Biochemist: The target is a DUF4325 domain-containing protein from Bacteroidales: MCSINIQTLLEGKTYPQAGAELYDILVQKMDEPKIVLDMTGVSILPSMFLNMSIGKFIDNYGVDVLRSKISFHKISVSQAQRIKDYVQKYSALS

The starting binder is a nanobody: QVQLVESGGGLVQPGGSLRLSCAASRSISFIDTVGWYRQAPGKERESVASHEEIWPPTYADSVKGRFTISRDNAKNTVYLQMNSLKPEDTAVYYCTTYNTYTDERSWGQGTQVTVSS

Structure prediction before any mutation:
């Protein structure tokens, strides 16, 4: 099982850069088992990150593929609610 | 380690309903995955329903529209509402949780559901 530490991913990058990198990793590992996103210490992620990562993934592959591909570990309740709301809103715009 | 205890199983006629409960020994976090599996005699254990708060629940095709998973985190309890039961739903039903901090999955011992005329 592949695990990505999101706080490490963010180090030294802008939010759009880190988001794009996450997207690329998800696509590269499309044929692999579900990927764990480790959210330890991660602040509420802004739209700039989400749009370039999970939003772009939904655009290209759909929400059902995204939910089968990732899981969130060690995520705060507030961040989990933020992502839940983001995914619901994003899917409604299509 | 979380201990899970299922209840609510029993004998029911086709078309009937049952509500399964799963009591957890510790808090179920908003972010934990909860689910129900079942195993009929001579068959492999199969996923029935799964719930992670970020995503809508998922269900096996054979139970969609008939079964509903839910949880009450304040009571540390997971539920499976089973409606329009069929003989092919006869199985031992297992509750499961996945803790994202410890990377551990816990299983209950199961509760028997028998659907027969």
């Amino acid at each position: 099982m592949c695990s990505i530490n999101i706080q490490t991913l963010l180090e030294g990058k802008t939010y759009p850069q880190a988001g794009a990198e996450l997207y690329d990793i998800l696509v590269q590992k499309m044929d692999e088992p579900k990927i764990v996103l480790d959210m330890t210490g991660v602040s509420i992620l802004p739209s700039m990150f989400l749009n370039m990562s999970i939003g772009k993934f939904i655009d290209n592959y759909g929400v059902d593929v995204l939910r089968s591909k990732i899981s969130f570990h060690k995520i705060s309740v507030s961040q989990a609610q933020r992502i839940k709301d983001y995914v619901q809103k994003y899917s409604a715009l299509s | 380690q979380v201990q899970l205890v299922e209840s609510g199983g029993g004998l029911v006629q086709p078309g009937g309903s049952l509500r399964l409960s799963c009591a957890a020994s510790r808090s179920i976090s908003f972010i934990d995955t909860v689910g129900w599996y079942r195993q009929a005699p001579g068959k492999e254990r199969e996923s029935v329903a799964s719930h992670e708060e970020i995503w809508p629940p998922t269900y096996a095709d054979s139970v969609k529209g008939r079964f509903t998973i839910s949880r009450d985190n304040a009571k540390n309890t997971v539920y499976l509402q089973m409606n329009s039961l069929k003989p092919e739903d006869t199985a031992v039903y297992y509750c499961t949780t996945y803790n994202t901090y410890t990377d551990e999955r816990s299983w209950g011992q199961g509760t028997q559901v028998t659907v027969s005329s």

Where does it sit?

Structural biologist: The site spans target helix residues V63, L66, R67, V77, A80, Q81, I83, K84 and V87, strand I70 to H73, and loop K74 to S76. The nanobody meets it with CDR1 (F30, I31), CDR2 (E53 to P56) and CDR3 (T100, Y101), numbered sequentially along the chain. Every structure and every gain, loss or tie here is computed, not measured. Each step modifies the parent, the best design so far.

Biochemist: Is binding preserved, improved or reduced following I31V+P56W?

Structural biologist: Reduced, by prediction, so the parent stays. I31 rests against target I75, and P56's backbone hydrogen-bonds to target R67. The variant has no reliable pose, and the two substitutions can't be judged separately.

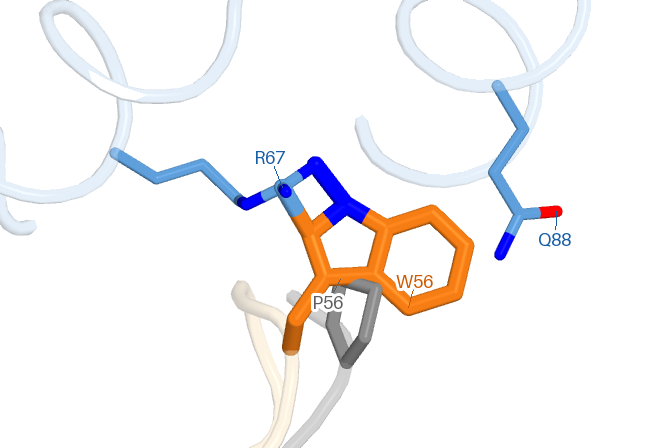
P56W near target R67 and Q88, with the old side chain gray, the new one orange and target residues blue. Only one of the repeated predictions is pictured each time, with dashes for its possible hydrogen bonds; a bond that most other predictions lack is treated as absent in the text.

Biochemist: Does Y101D improve binding?

Structural biologist: Yes, it's predicted to, and it becomes the parent. Tyrosine only leans on target K74; aspartate keeps that contact and hydrogen-bonds to the K74 backbone. That polar anchor probably outweighs T100 loosening from target H73.

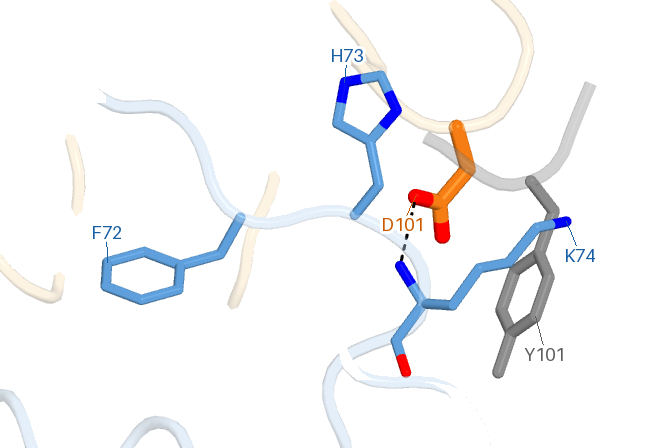
Y101D beside target F72, H73 and K74.

Biochemist: Should I54V bind worse than the parent?

Structural biologist: Yes, it's expected to, so we keep isoleucine. I54 nestles against target F72 and A80, and with valine the pose becomes uncertain. Being one carbon shorter, valine may underfill this hydrophobic spot.

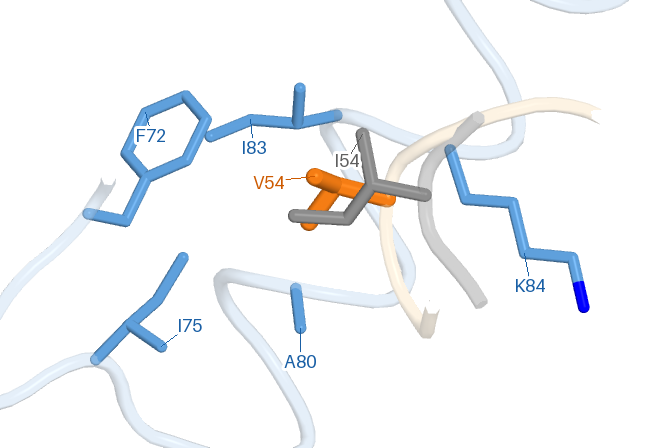
I54V among target F72, I75, A80, I83 and K84.

Biochemist: If E52Y+N99D were the only difference, would binding remain the same?

Structural biologist: No, predicted binding falls sharply, and the pair is dropped. In the parent, E52 forms a salt bridge with target R67, while N99 has no stable contact. Tyrosine can't supply that charge, a possible cause, but no dependable pose emerges and N99D may contribute.

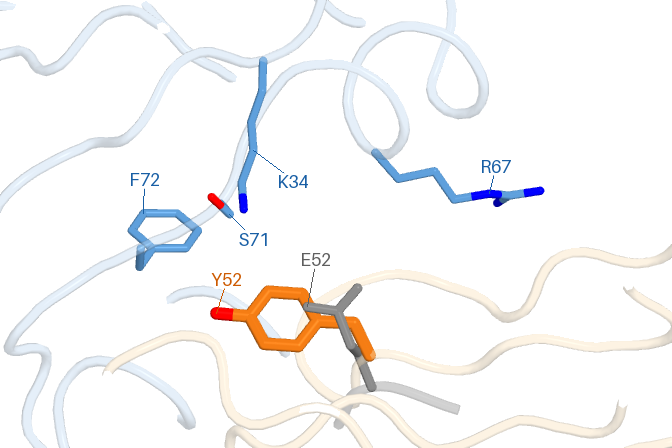
E52Y with target K34, R67, S71 and F72.

Biochemist: What's the verdict on T33I+T100K?

Structural biologist: Favourable: modelled binding improves, and both carry forward. T100 merely grazes target F72 and H73. The longer lysine lies against H73 and hydrogen-bonds to target S71 and the F72 backbone, while binder F30 gains contact with target K84. Residue 33 makes no lasting contact either way, so lysine is the likelier contributor, though it isn't isolated here.

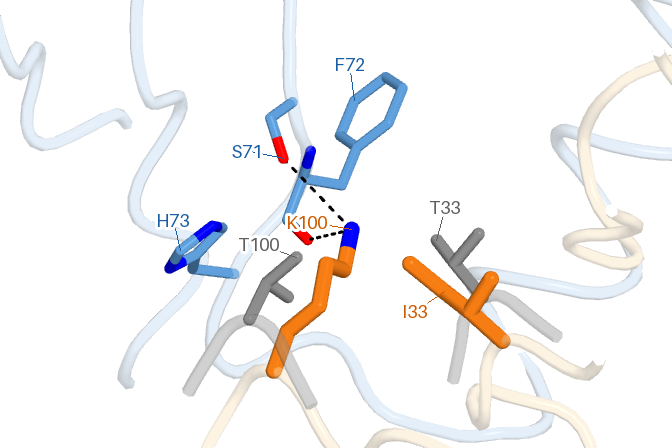
T100K and T33I, shown with target S71, F72 and H73.

Biochemist: Is W55D+T58V a gain-of-affinity change?

Structural biologist: No, predicted affinity drops steeply, so it's discarded. W55 covers target V63, L66, R67, I70, F72 and V87, whereas T58 just brushes R67. The variant can't be placed reliably. A small, charged aspartate would poorly suit that largely hydrophobic patch, although T58V may share the blame.

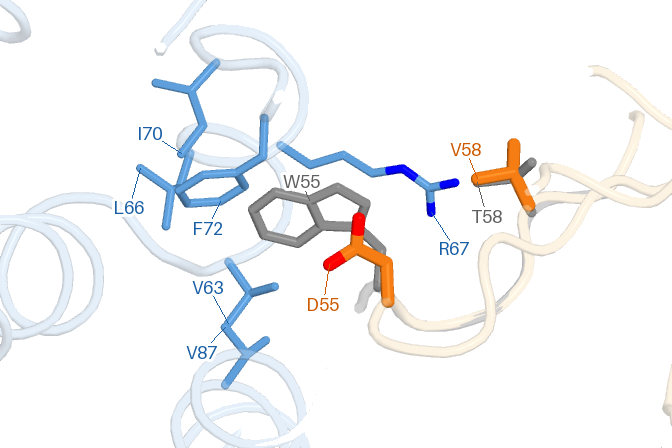
W55D+T58V laid onto the earlier design's pose, with target V63, L66, R67, I70, F72 and V87.

Biochemist: What happens to binding with I31V+T58K?

Structural biologist: It improves in the prediction, giving a new parent. V31 settles against target I75, which I31 now only skims. K58 lies along target R67, closer than threonine, while binder F30 loses target K84. Better packing may offset the like charges of K58 and R67, but neither substitution earns sole credit.

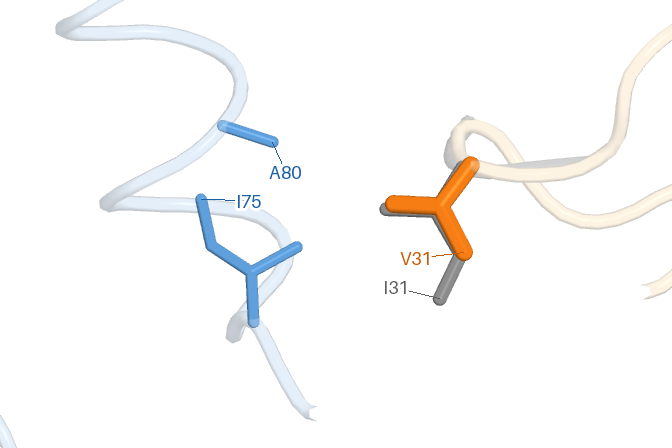
I31V beside target I75 and A80.

Biochemist: Does E53I help?

Structural biologist: No, it makes computed binding worse, and glutamate stays. E53 forms a salt bridge with target K84. Isoleucine still touches that lysine, but apparently not well enough to repay the lost charge pair.

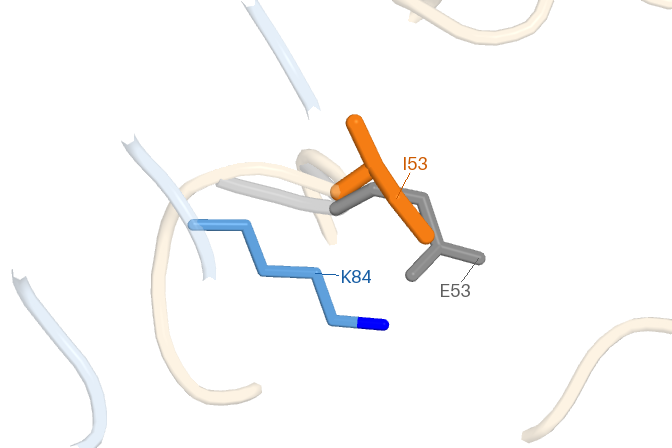
E53I next to target K84.

Biochemist: Should I54L+D101G bind worse than the parent?

Structural biologist: Yes, far worse by prediction, so neither is kept. The parent's I54 contacts target F72 and A80, and D101 bonds to the target K74 backbone. Leucine branches differently and glycine has no side chain, so either might matter; no trustworthy pose settles it.

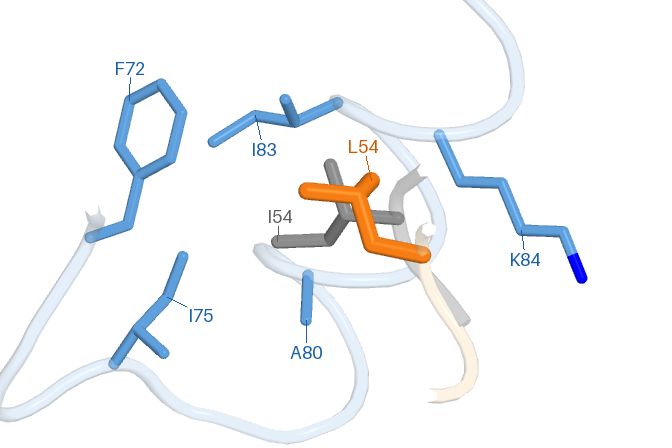
I54L among target F72, I75, A80, I83 and K84.

Biochemist: With K58D+D101W, would binding stay the same?

Structural biologist: No, it's predicted to decrease greatly, and the parent stands. D58 still touches target R67, without a salt bridge. W101 contacts target K74 and hydrogen-bonds through its own backbone, and binder F30 regains target K84. Losing aspartate's bond may hurt, but these contacts don't explain so large a fall.

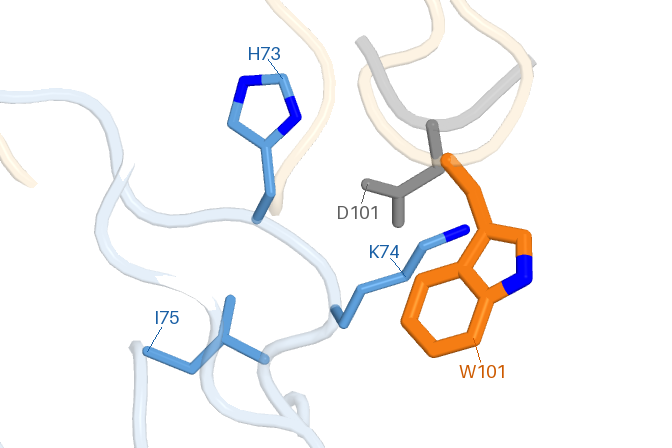
D101W beside target H73, K74 and I75.

Biochemist: And the verdict on K58R+K100F?

Structural biologist: Unfavourable, with much weaker predicted binding, so both lysines remain. Arginine keeps the positive charge facing target R67, while phenylalanine can't reproduce K100's hydrogen bonds to target S71 and F72. With the pose uncertain, that explanation is tentative.

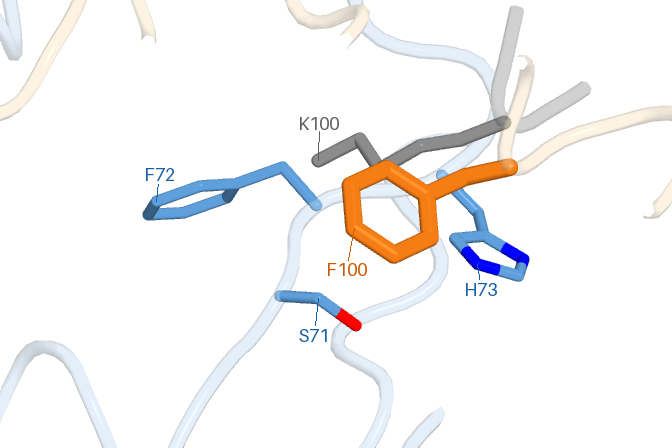
K100F beside target S71, F72 and H73.

Biochemist: Does F30P+E53L gain affinity?

Structural biologist: Yes, predicted affinity improves, and this becomes the parent. F30 touches target V77, A80 and Q81; proline keeps only V77, which binder V31 now also reaches. L53 trades the salt bridge for packing against target A80 and K84, and binder K100 loses its bond to target S71. Leucine reaches A80 where isoleucine didn't, which may matter, but so may proline.

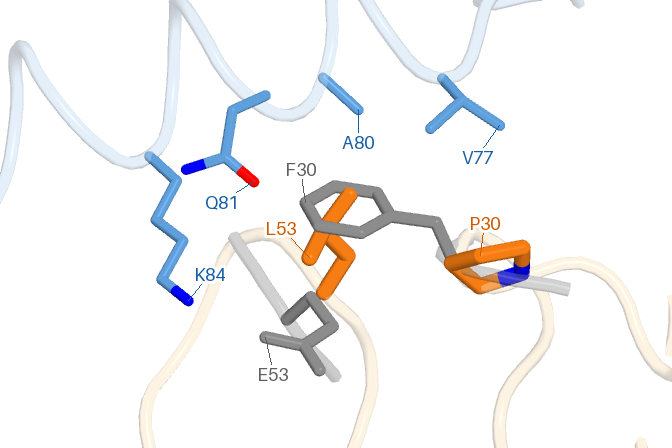
F30P and E53L with target V77, A80, Q81 and K84.

Biochemist: Is binding preserved, improved or reduced following K100S+D101Y?

Structural biologist: Reduced in the model, so we don't keep it. The new residues still touch target H73 and K74, but the hydrogen bonds to the target backbone at F72 and K74 disappear. Contact alone seems a poor replacement.

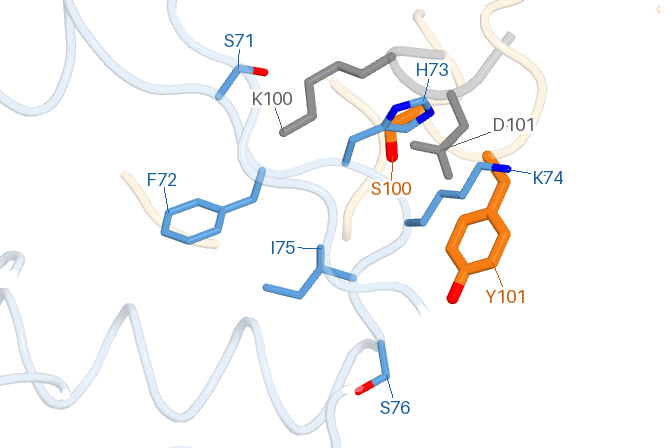
K100S and D101Y along target S71 to S76.

Biochemist: Does P57E+D101R improve binding?

Structural biologist: No, predicted binding is far worse, and the parent is unchanged. P57 hardly reaches target R67, whereas E57 forms a salt bridge with target K84. R101, however, loses aspartate's hold on target K74, perhaps through charge repulsion. The new bridge doesn't rescue the pair.

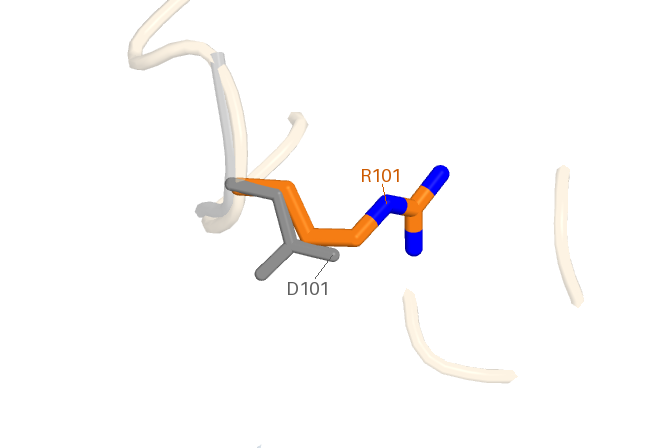
D101R, with the old binder laid onto the new pose and no target residue close enough to draw.

Biochemist: Should K100S alone bind worse than the parent?

Structural biologist: Yes, it's expected to, so lysine stays. S100 makes a main-chain hydrogen bond to target H73, but gives up lysine's packing there and its bond to the target F72 backbone. This single substitution suggests that lysine's reach matters.

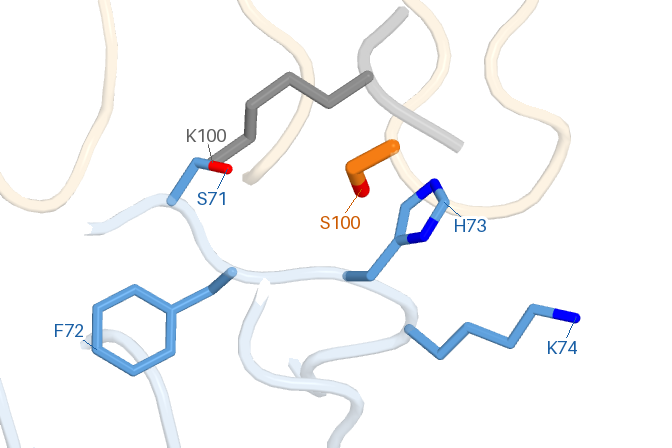
K100S beside target S71, F72, H73 and K74.

Biochemist: If P56H were the only difference, would binding remain the same?

Structural biologist: Yes, about the same by prediction, and we retain proline. Both residues hydrogen-bond to target R67 through their backbone, which probably explains the tolerance.

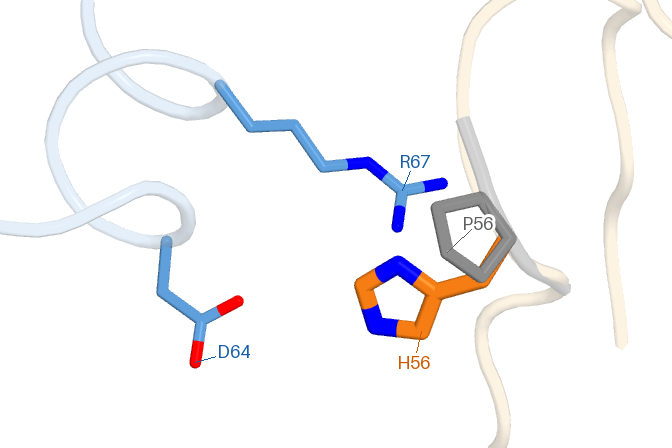
P56H near target D64 and R67.

Biochemist: What's the verdict on I54L+K100D?

Structural biologist: Strongly unfavourable for predicted binding, so it's set aside. L54 keeps isoleucine's contacts with target F72, A80 and I83. D100 touches target H73 and bonds to it and S71, but loses the F72 backbone. Binder E52 gains a salt bridge to target R67, while binder V31 and W55 lose target I75 and I70, respectively. Disturbed hydrophobic packing may outweigh the polar gains.

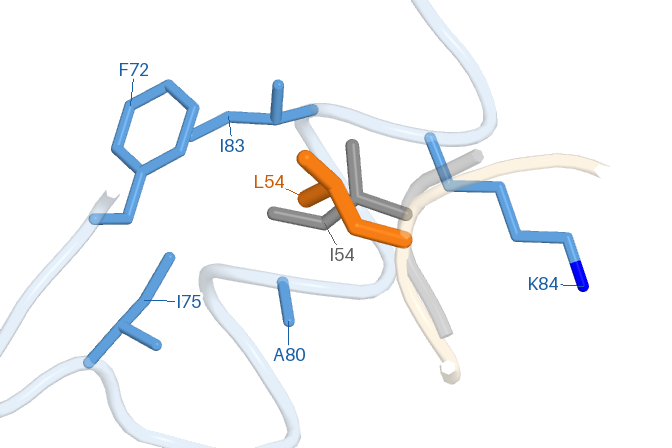
I54L with target F72, I75, A80, I83 and K84.

Biochemist: Is L53E+K58T a gain-of-affinity change?

Structural biologist: No, it greatly reduces predicted affinity, and the parent stays. E53 restores the salt bridge to target K84 but loses target A80, and T58 only grazes target R67. Together, leucine and lysine appear to offer more than that bridge does.

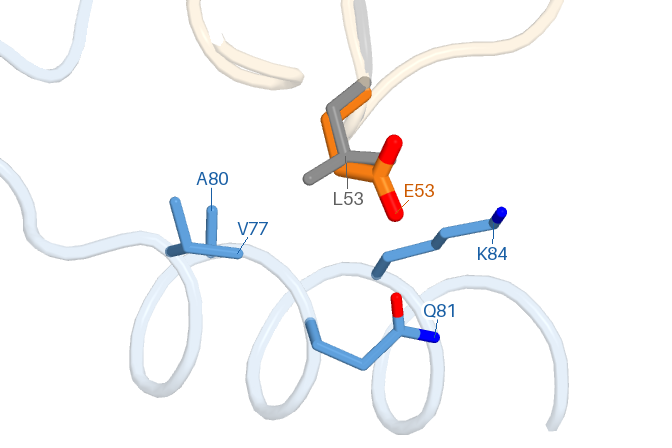
L53E with target V77, A80, Q81 and K84.

Biochemist: Which design is best overall?

Structural biologist: The one carrying F30P+I31V+T33I+E53L+T58K+T100K+Y101D, with a confidently modelled interface and far better predicted binding than the start.

Its sequence is: QVQLVESGGGLVQPGGSLRLSCAASRSISPVDIVGWYRQAPGKERESVASHELIWPPKYADSVKGRFTISRDNAKNTVYLQMNSLKPEDTAVYYCTTYNKDTDERSWGQGTQVTVSS

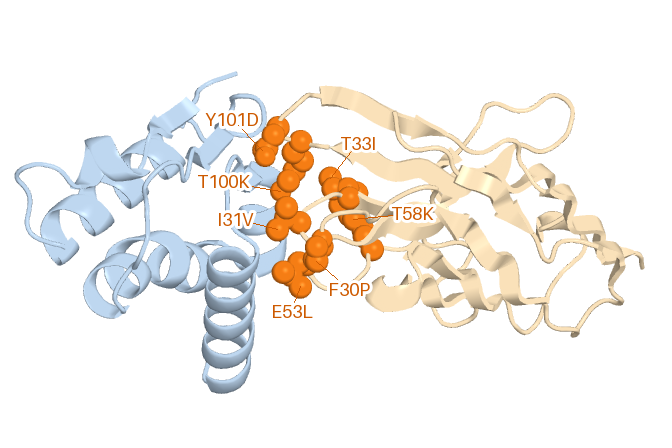
The final complex, with the target pale blue, the binder pale orange and side chains that differ from the start as orange spheres.

Biochemist: So what does this target want from a binder?

Structural biologist: The predictions favor a hydrophobic CDR2 core: a large aromatic, W55, over target V63, L66, R67, I70 and V87, and I54 against target F72, A80 and I83. In CDR3, they favor side chains that hydrogen-bond to the target backbone, the long K100 to F72 and the short, acidic D101 to K74.

Around these, they favor compact P30 and V31 at target V77 and I75, L53 across target A80 and K84, and K58 along target R67, though each is supported only by paired substitutions. Position 56 contributes its backbone and accepts proline or histidine.

They argue against valine at 54, isoleucine at 53, serine at 100 and tyrosine at 101. Less directly, they warn against replacing E52 or W55, or putting leucine at 54 or arginine at 101. An added salt bridge seems not to compensate when packing or backbone hydrogen bonds are lost.